Client: How does a binder cover a patch of phenylalanines while accommodating the lysines, arginines and acids around it? That is the problem at this site on bacterial holo-[acyl-carrier-protein] synthase.

The target sequence is: MKIRCGTDILRVSRIKNIKNLDKFMKKVFTEREISYIESKNRSFETITGMFCMKEAVSKALKTGIGKMSFMDVESIHDDGLVVKLNTDKFPKVLDIDASISHDGEYAVAMCVLMLED

The starting minibinder, 83 residues long, is: STERERKEMEFVDQIIELGRKVKDPGASEAEKDEATRKLVQVIVSYKKVLQPSKEDVQVMEEFAGLYMNDARIARFERAVAAA

Computed backbone of the complex, before any changes:
Amino acid sequence: MKIRCGTDILRVSRIKNIKNLDKFMKKVFTEREISYIESKNRSFETITGMFCMKEAVSKALKTGIGKMSFMDVESIHDDGLVVKLNTDKFPKVLDIDASISHDGEYAVAMCVLMLED
Amino acid sequence: STERERKEMEFVDQIIELGRKVKDPGASEAEKDEATRKLVQVIVSYKKVLQPSKEDVQVMEEFAGLYMNDARIARFERAVAAA
């Protein structure tokens, strides 16, 4: 078994300054993720952290170079954060755990993957 | 339409792949510059192939910019405008 990690950080203002946030979100997030973002009143910290999560997972998959699209990674907020990965595209990923943090100016995401040898 | 949506997702996927190279701390400045030049061409191709609205083009440019520092965003935007 191998352990891989990935992180990503982004200024919240980059998301805040997007002119058409609705069109942006439809390109990046699943319907379930959009529903959660709406329930948080479109918090820029939440949106930024969830974008960073997709990038963090992509970094952790680095050897897979398999084209990881945004829809391959889904952040589900149900009694805590659970990140789901499209297992059909990444069958060697046995498990994933992850966390998001933000402080108003920045959001950061990190993940840990457990990979099959 | 579905075909238009598929084509648009292909452009989104290209932006993701190239943007990740621009943001890769292991990439040299030359590699980041090349990926940025390719991102300009992705935007140009997007405009030619799908003839999207100005608003849709702006969303794609802003999306690519999420992978860039402020100086690179400025160069990218100028290069897109000049293309």

Consultant: Each mutant is built on the running best and compared with it. The structures, and every verdict on binding, are computed rather than measured.

Client: Could you tell me if Leu66Val, in binder helix 3, makes it a weaker binder?

Consultant: Not weaker; it is predicted to be stronger, and becomes the running best. Leucine lies against target Arg14, Ile15, Phe24 and Phe51. Valine keeps both rings and exchanges the others for target Leu10, so the shorter branch may seat the helix better. Contacts shift elsewhere too, and binder Glu17 loses its salt bridge to target Lys67.

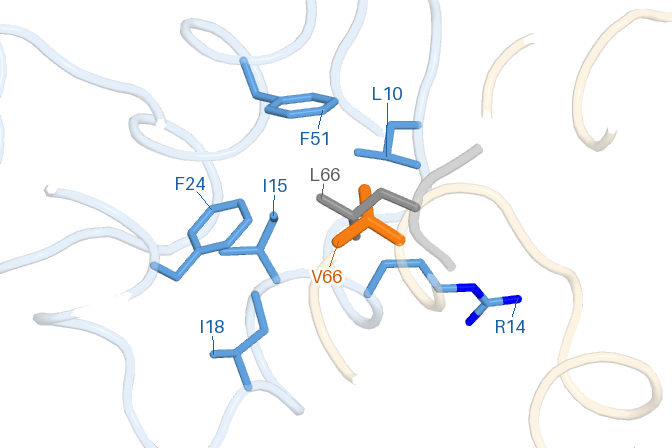
Leu66Val, old side chain gray and new orange, with target Leu10, Arg14, Ile15, Ile18, Phe24 and Phe51 in blue. Only one of the repeated predictions is pictured each time, with dashes for its possible hydrogen bonds; only those that persist from model to model count as bonds in the text.

Client: Tell me whether Phe63Leu, a turn away, leaves binding better or worse.

Consultant: Better, by prediction, and it is carried forward. Phenylalanine touches target Phe24, Lys27, Val28, Phe51 and Phe70, while leucine keeps only Phe24 and Phe70. However, binder Val12 now reaches target Phe70, and binder Asp13 hydrogen-bonds to target Ser69. Removing bulk may let helix 1 settle closer.

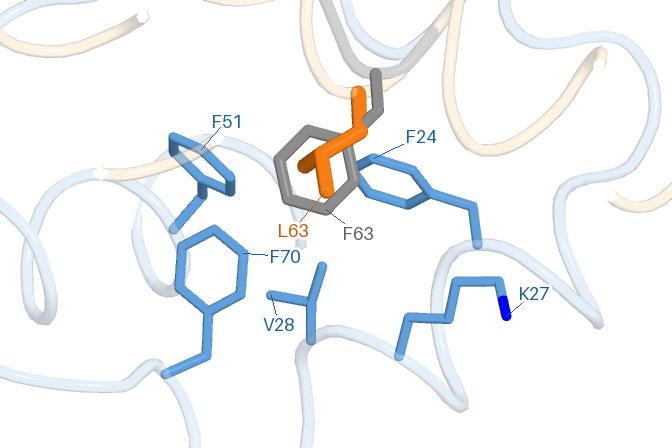
Phe63Leu among target Phe24, Lys27, Val28, Phe51 and Phe70.

Client: Classify Glu62Gln, in helix 3: enhancing, neutral or detrimental?

Consultant: Neutral in the predictions, so it is not kept. Both side chains rest on target Ile18 and hydrogen-bond to the backbone of target Lys19. The amide adds a bond to the target Asn17 backbone, but binder Val12 and Leu63 lose target Phe70, perhaps offsetting it.

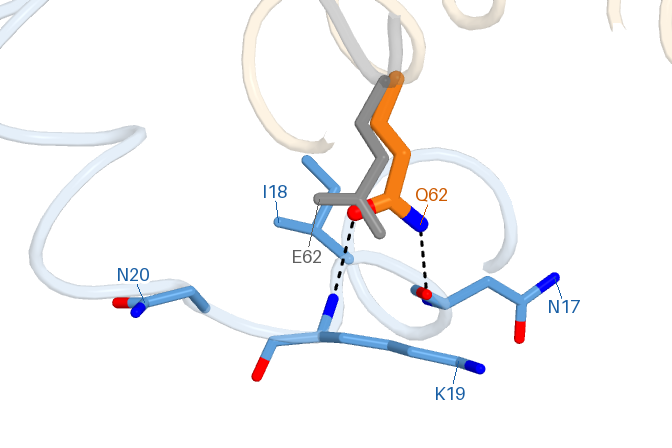
Glu62Gln beside target Asn17, Ile18, Lys19 and Asn20.

Client: Is Val59Ile, also in helix 3, a neutral change?

Consultant: No, it is predicted to be detrimental. Valine nestles against target Lys23, Phe24 and Lys27. Isoleucine keeps the lysines but trades Phe24 for target Asn20, suggesting that the larger side chain fits poorly against the ring.

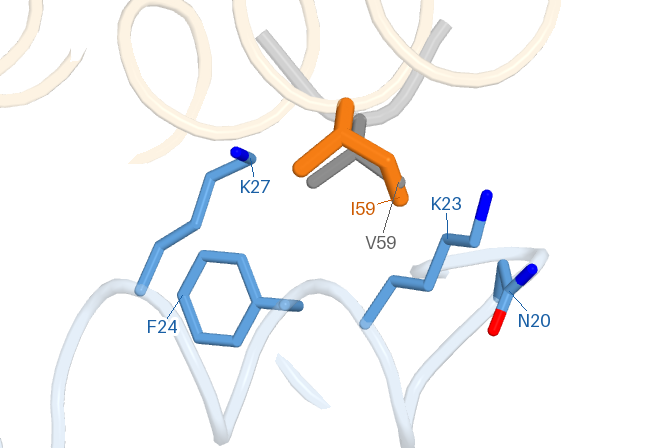
Val59Ile with target Asn20, Lys23, Phe24 and Lys27.

Client: I wonder whether Val59Asp makes a weaker binder.

Consultant: Yes, weaker as modelled, so valine stays. Aspartate touches only target Lys23, and binder Glu8 loses its salt bridge to target Lys27. Despite the flanking lysines, this spot seems to need a nonpolar group against their hydrocarbon stems and target Phe24.

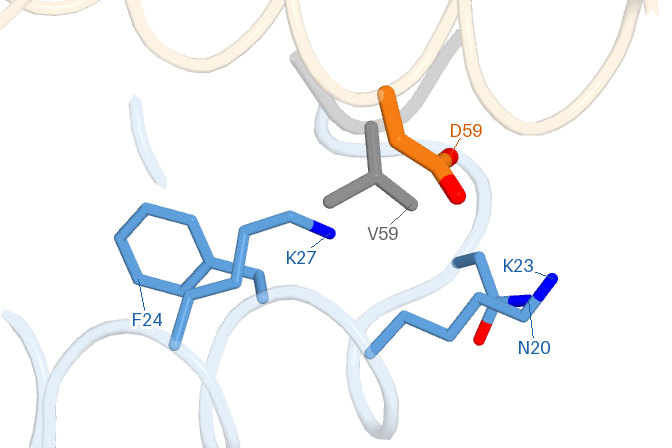
Val59Asp with target Asn20, Lys23, Phe24 and Lys27.

Client: Does Ile73Gln, in helix 4, bind better or worse than the running best?

Consultant: Neither; predicted binding is about equal, and isoleucine stays. A nonpolar contact with target Arg14 becomes a hydrogen bond. Arginine offers both a carbon chain and a polar tip, which may make the exchange even.

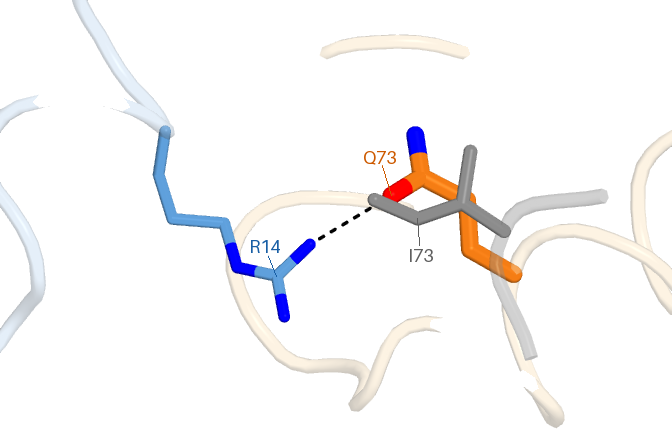
Ile73Gln next to target Arg14.

Client: How would you classify Asn69Asp, in the loop before helix 4?

Consultant: Computationally neutral, and not kept. Both residues only graze target Arg14, so the added negative charge is probably poorly placed to pair with it.

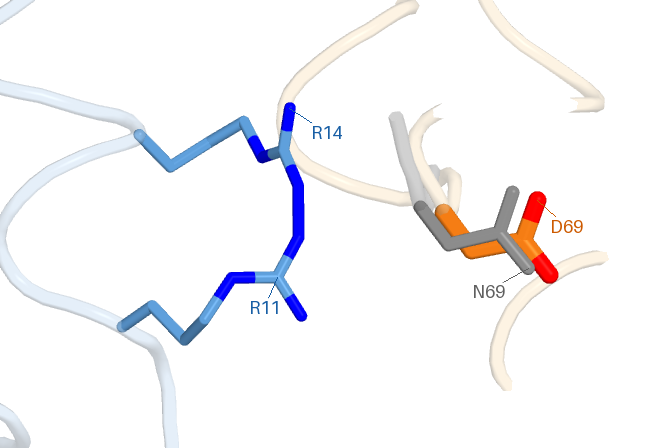
Asn69Asp with target Arg11 and Arg14.

Client: Is Asp56Asn, in helix 3, neutral as far as binding goes?

Consultant: Yes, predicted neutral, and aspartate remains. The salt bridge to target Lys23 fades to a glancing contact, while binder Glu55 gains a hydrogen bond to target Asn20. That may compensate, or the bridge may be worth little in competition with water.

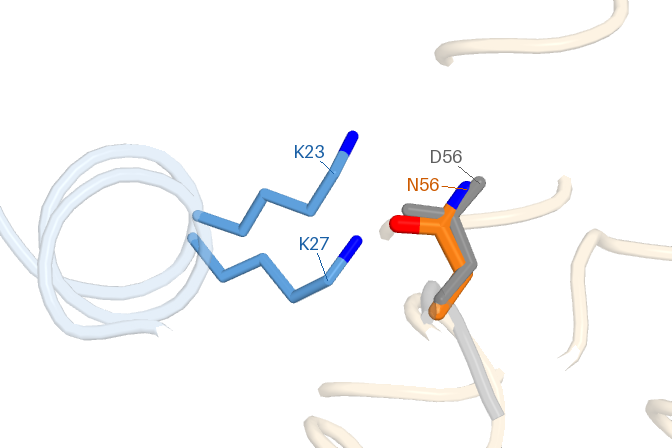
Asp56Asn near target Lys23 and Lys27.

Client: Might you tell me if Met68Phe, in the binder's loop, weakens binding?

Consultant: Not weaker, just equivalent in the model, so methionine stays. This position hydrogen-bonds to target Arg14 through its backbone, which either residue can supply.

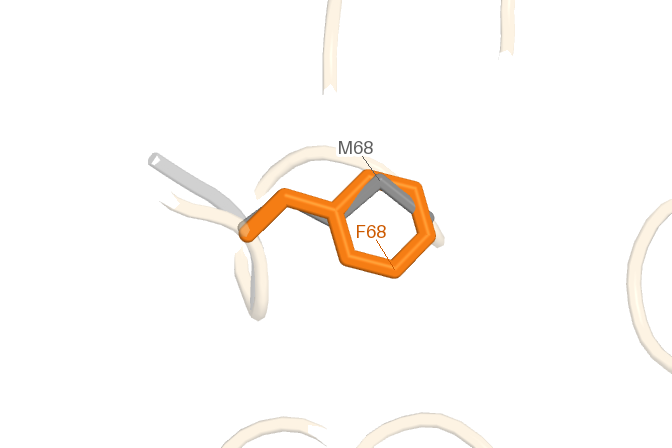
Met68Phe, with no target residue close enough to be drawn.

Client: Tell me whether Glu17Ser, in helix 1, does better or worse.

Consultant: Neither; expected binding is about the same, and it is not adopted. In the running best, the glutamate has no steady partner, and serine only brushes target Ile65. Little appears to be lost or gained.

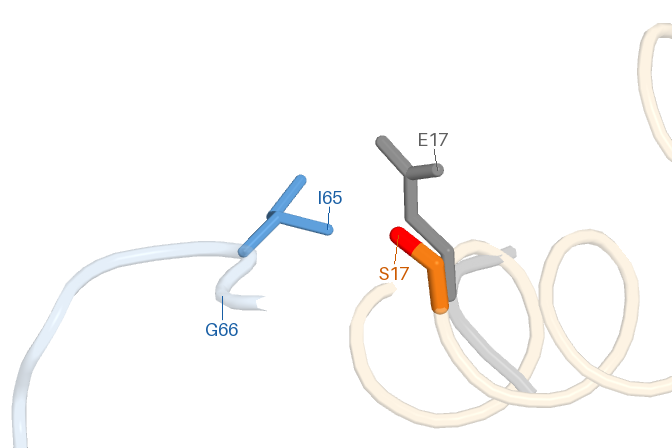
Glu17Ser near target Ile65 and Gly66.

Client: Is Glu8Lys, in the same helix, enhancing, neutral or detrimental?

Consultant: Detrimental, by prediction, so glutamate stays. Its salt bridge with target Lys27 gives way to a marginal contact between like charges. Binder Val12 also loses target Phe70, binder Asp13 its bond to target Ser69, and binder Val59 its contact with target Phe24. The charge reversal plausibly loosens the neighbouring packing.

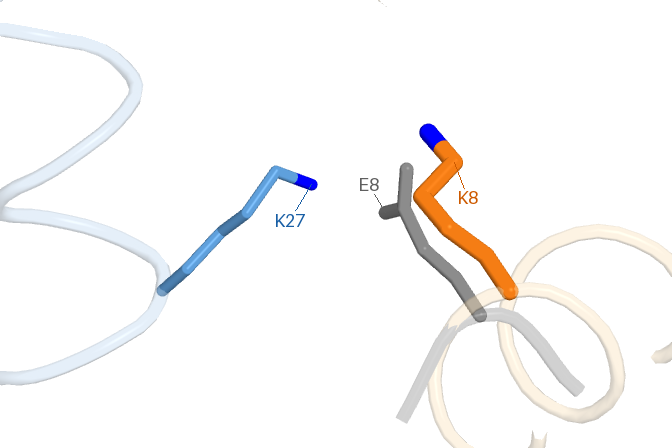
Glu8Lys with target Lys27.

Client: Is Lys23Arg, in the binder's helix 1, a neutral substitution?

Consultant: Yes, neutral as computed, and lysine is retained. Either cation forms a salt bridge with target Asp8 and a hydrogen bond to the target Ile9 backbone, so they appear interchangeable. Contacts around target Arg14 rearrange without evident net effect.

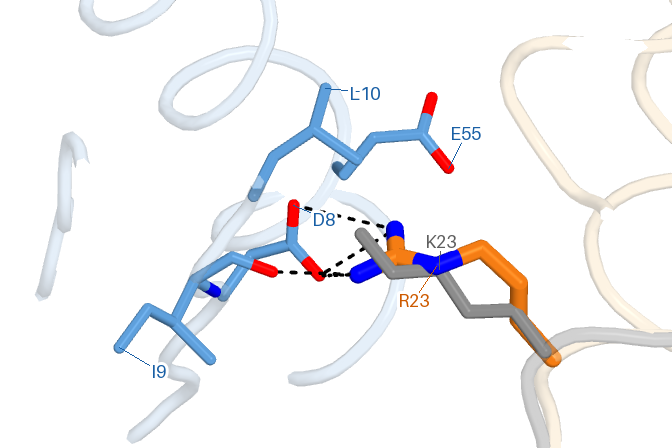
Binder Lys23Arg with target Asp8, Ile9, Leu10 and Glu55.

Client: I wonder if Glu62Ala makes this a weaker binder.

Consultant: Not weaker, just equivalent in the predictions, and the running best stands. Alanine still touches target Ile18 but cannot hydrogen-bond to the target Lys19 backbone. Together with the glutamine mutant, this suggests that polar bonds to that loop add little.

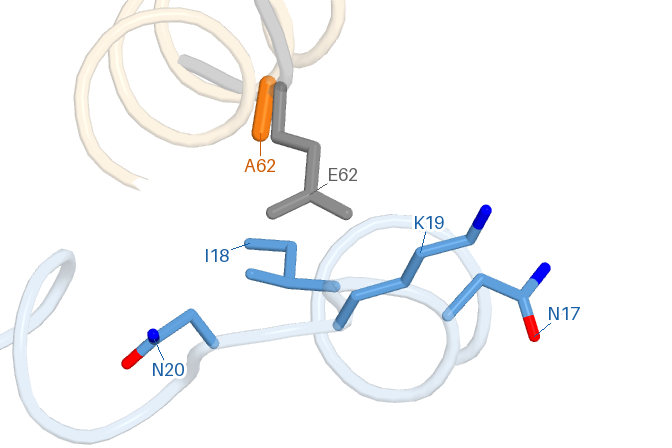
Glu62Ala beside target Asn17, Ile18, Lys19 and Asn20.

Client: Does Glu55Gln, in binder helix 3, leave binding better or worse?

Consultant: Neither; modelled binding is about level, so it is set aside. Glutamate only skims target Asn20 and Lys23, whereas glutamine leans on that lysine. The acid has no firm salt bridge here, which may explain why its charge is dispensable.

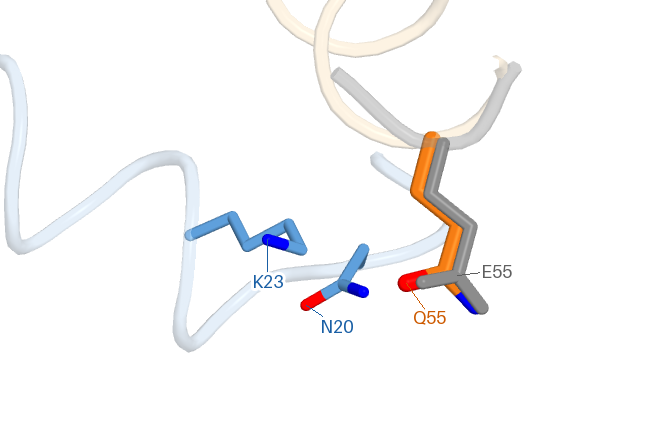
Binder Glu55Gln near target Asn20 and Lys23.

Client: Classify the effect of Asp56Arg on affinity.

Consultant: Predicted to be detrimental, and not kept. The salt bridge to target Lys23 disappears, and a positive charge now sits close to target Lys27. Since asparagine loses the same bridge without penalty, repulsion is the likelier cause.

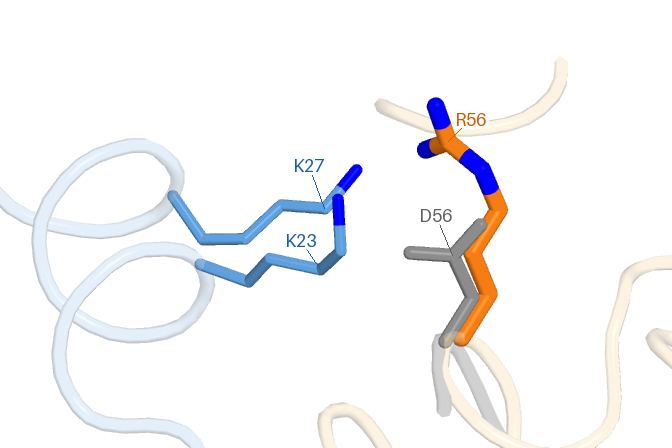
Asp56Arg near target Lys23 and Lys27.

Client: Is Ile73Glu neutral for binding?

Consultant: Yes, neutral by computation, so isoleucine again stays. Glutamate replaces the nonpolar contact with a salt bridge to target Arg14. The attraction may only repay the cost of stripping water from the charges and giving up the packing.

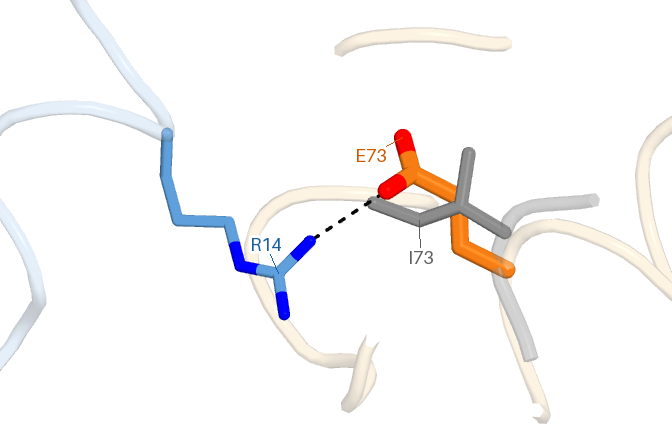
Ile73Glu next to target Arg14.

Client: Could you tell me if Ile16Ala, in helix 1, weakens the binder?

Consultant: Not weaker; stronger, in fact, as predicted, and it becomes the running best. Alanine touches target Phe70 just as isoleucine does. Binder Val12 gains packing with target Lys27, binder Asp13 with target Ser69, and binder Leu63 with target Phe51, although binder Arg20 loses its bond to the target Met68 backbone. A methyl group may leave room for the surrounding surfaces to close up.

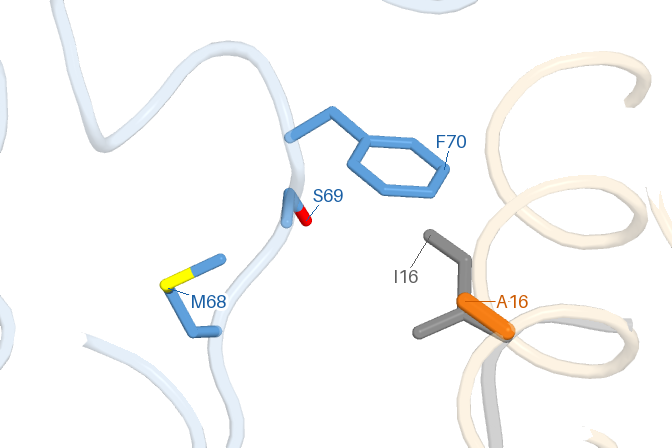
Ile16Ala with target Met68, Ser69 and Phe70.

Client: Tell me whether Leu63Val is better or worse than that running best.

Consultant: Neither; predicted binding is about equal, and leucine stays. Valine holds target Phe24 and Phe70 but loses Phe51, while polar contacts form elsewhere, including a salt bridge from binder Glu55 to target Lys23. Either aliphatic residue seems to fit, with no benefit from shrinking further.

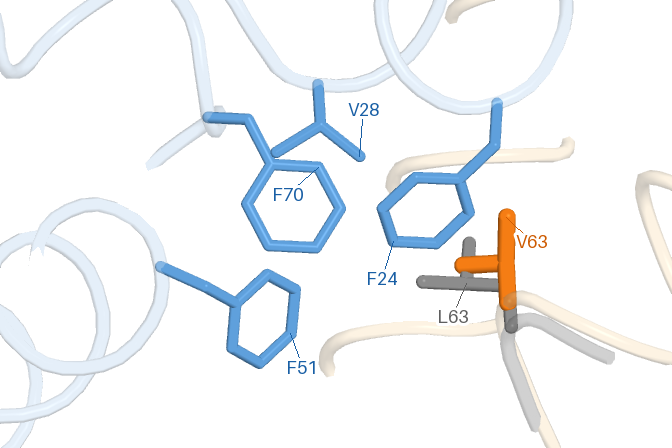
Leu63Val among target Phe24, Val28, Phe51 and Phe70.

Client: With binder Ala16 in place, is Glu62Gln enhancing, neutral or detrimental?

Consultant: Neutral again in the model, and not carried forward. Glutamine keeps the contacts with target Ile18 and Lys19 and adds the bond to the target Asn17 backbone. Nothing is lost elsewhere this time, so that extra bond appears to be worth little in itself.

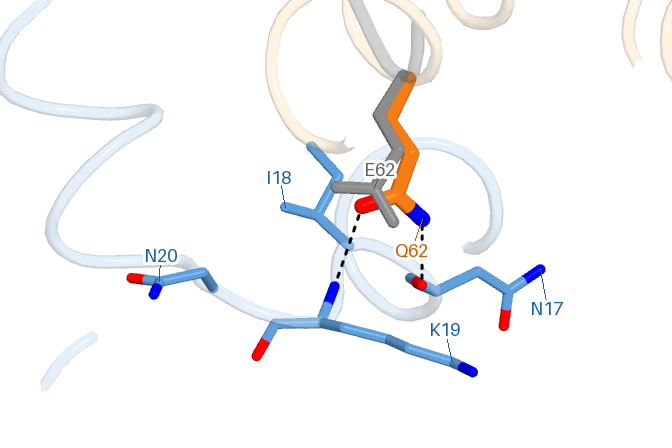
Glu62Gln with target Asn17, Ile18, Lys19 and Asn20.

Client: Which design is best overall?

Consultant: Ile16Ala/Phe63Leu/Leu66Val, which is predicted to bind far better than the start.

Its sequence is: STERERKEMEFVDQIAELGRKVKDPGASEAEKDEATRKLVQVIVSYKKVLQPSKEDVQVMEELAGVYMNDARIARFERAVAAA

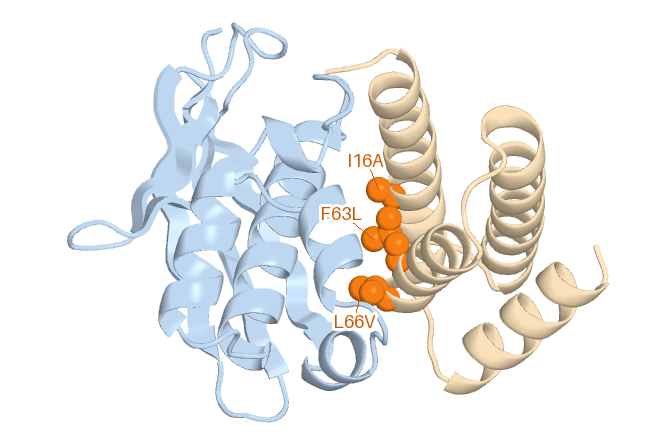
The final complex, target pale blue and binder pale orange, with the Ile16Ala/Phe63Leu/Leu66Val side chains as orange spheres.

Client: So what does this target want from a binder?

Consultant: The predictions favor compact nonpolar side chains against target Phe24, Phe51 and Phe70: valine at binder positions 59 and 66, leucine or valine at 63, and alanine at 16. Fit seems to matter more than how much any one side chain touches.

Around that core, they favor glutamate at binder position 8 facing target Lys27, aspartate or asparagine at 56, and lysine or arginine at 23 facing target Asp8. Binder Arg20 and Tyr67 both engage target Glu55, though no mutant tests them. Binder positions 17, 55, 62, 68, 69 and 73 tolerate the substitutions tried, and added polar bonds there bring no predicted gain.

They disfavor extra bulk in the core, an acid at binder position 59, and positive charge at 8 or 56, beside the target's lysines.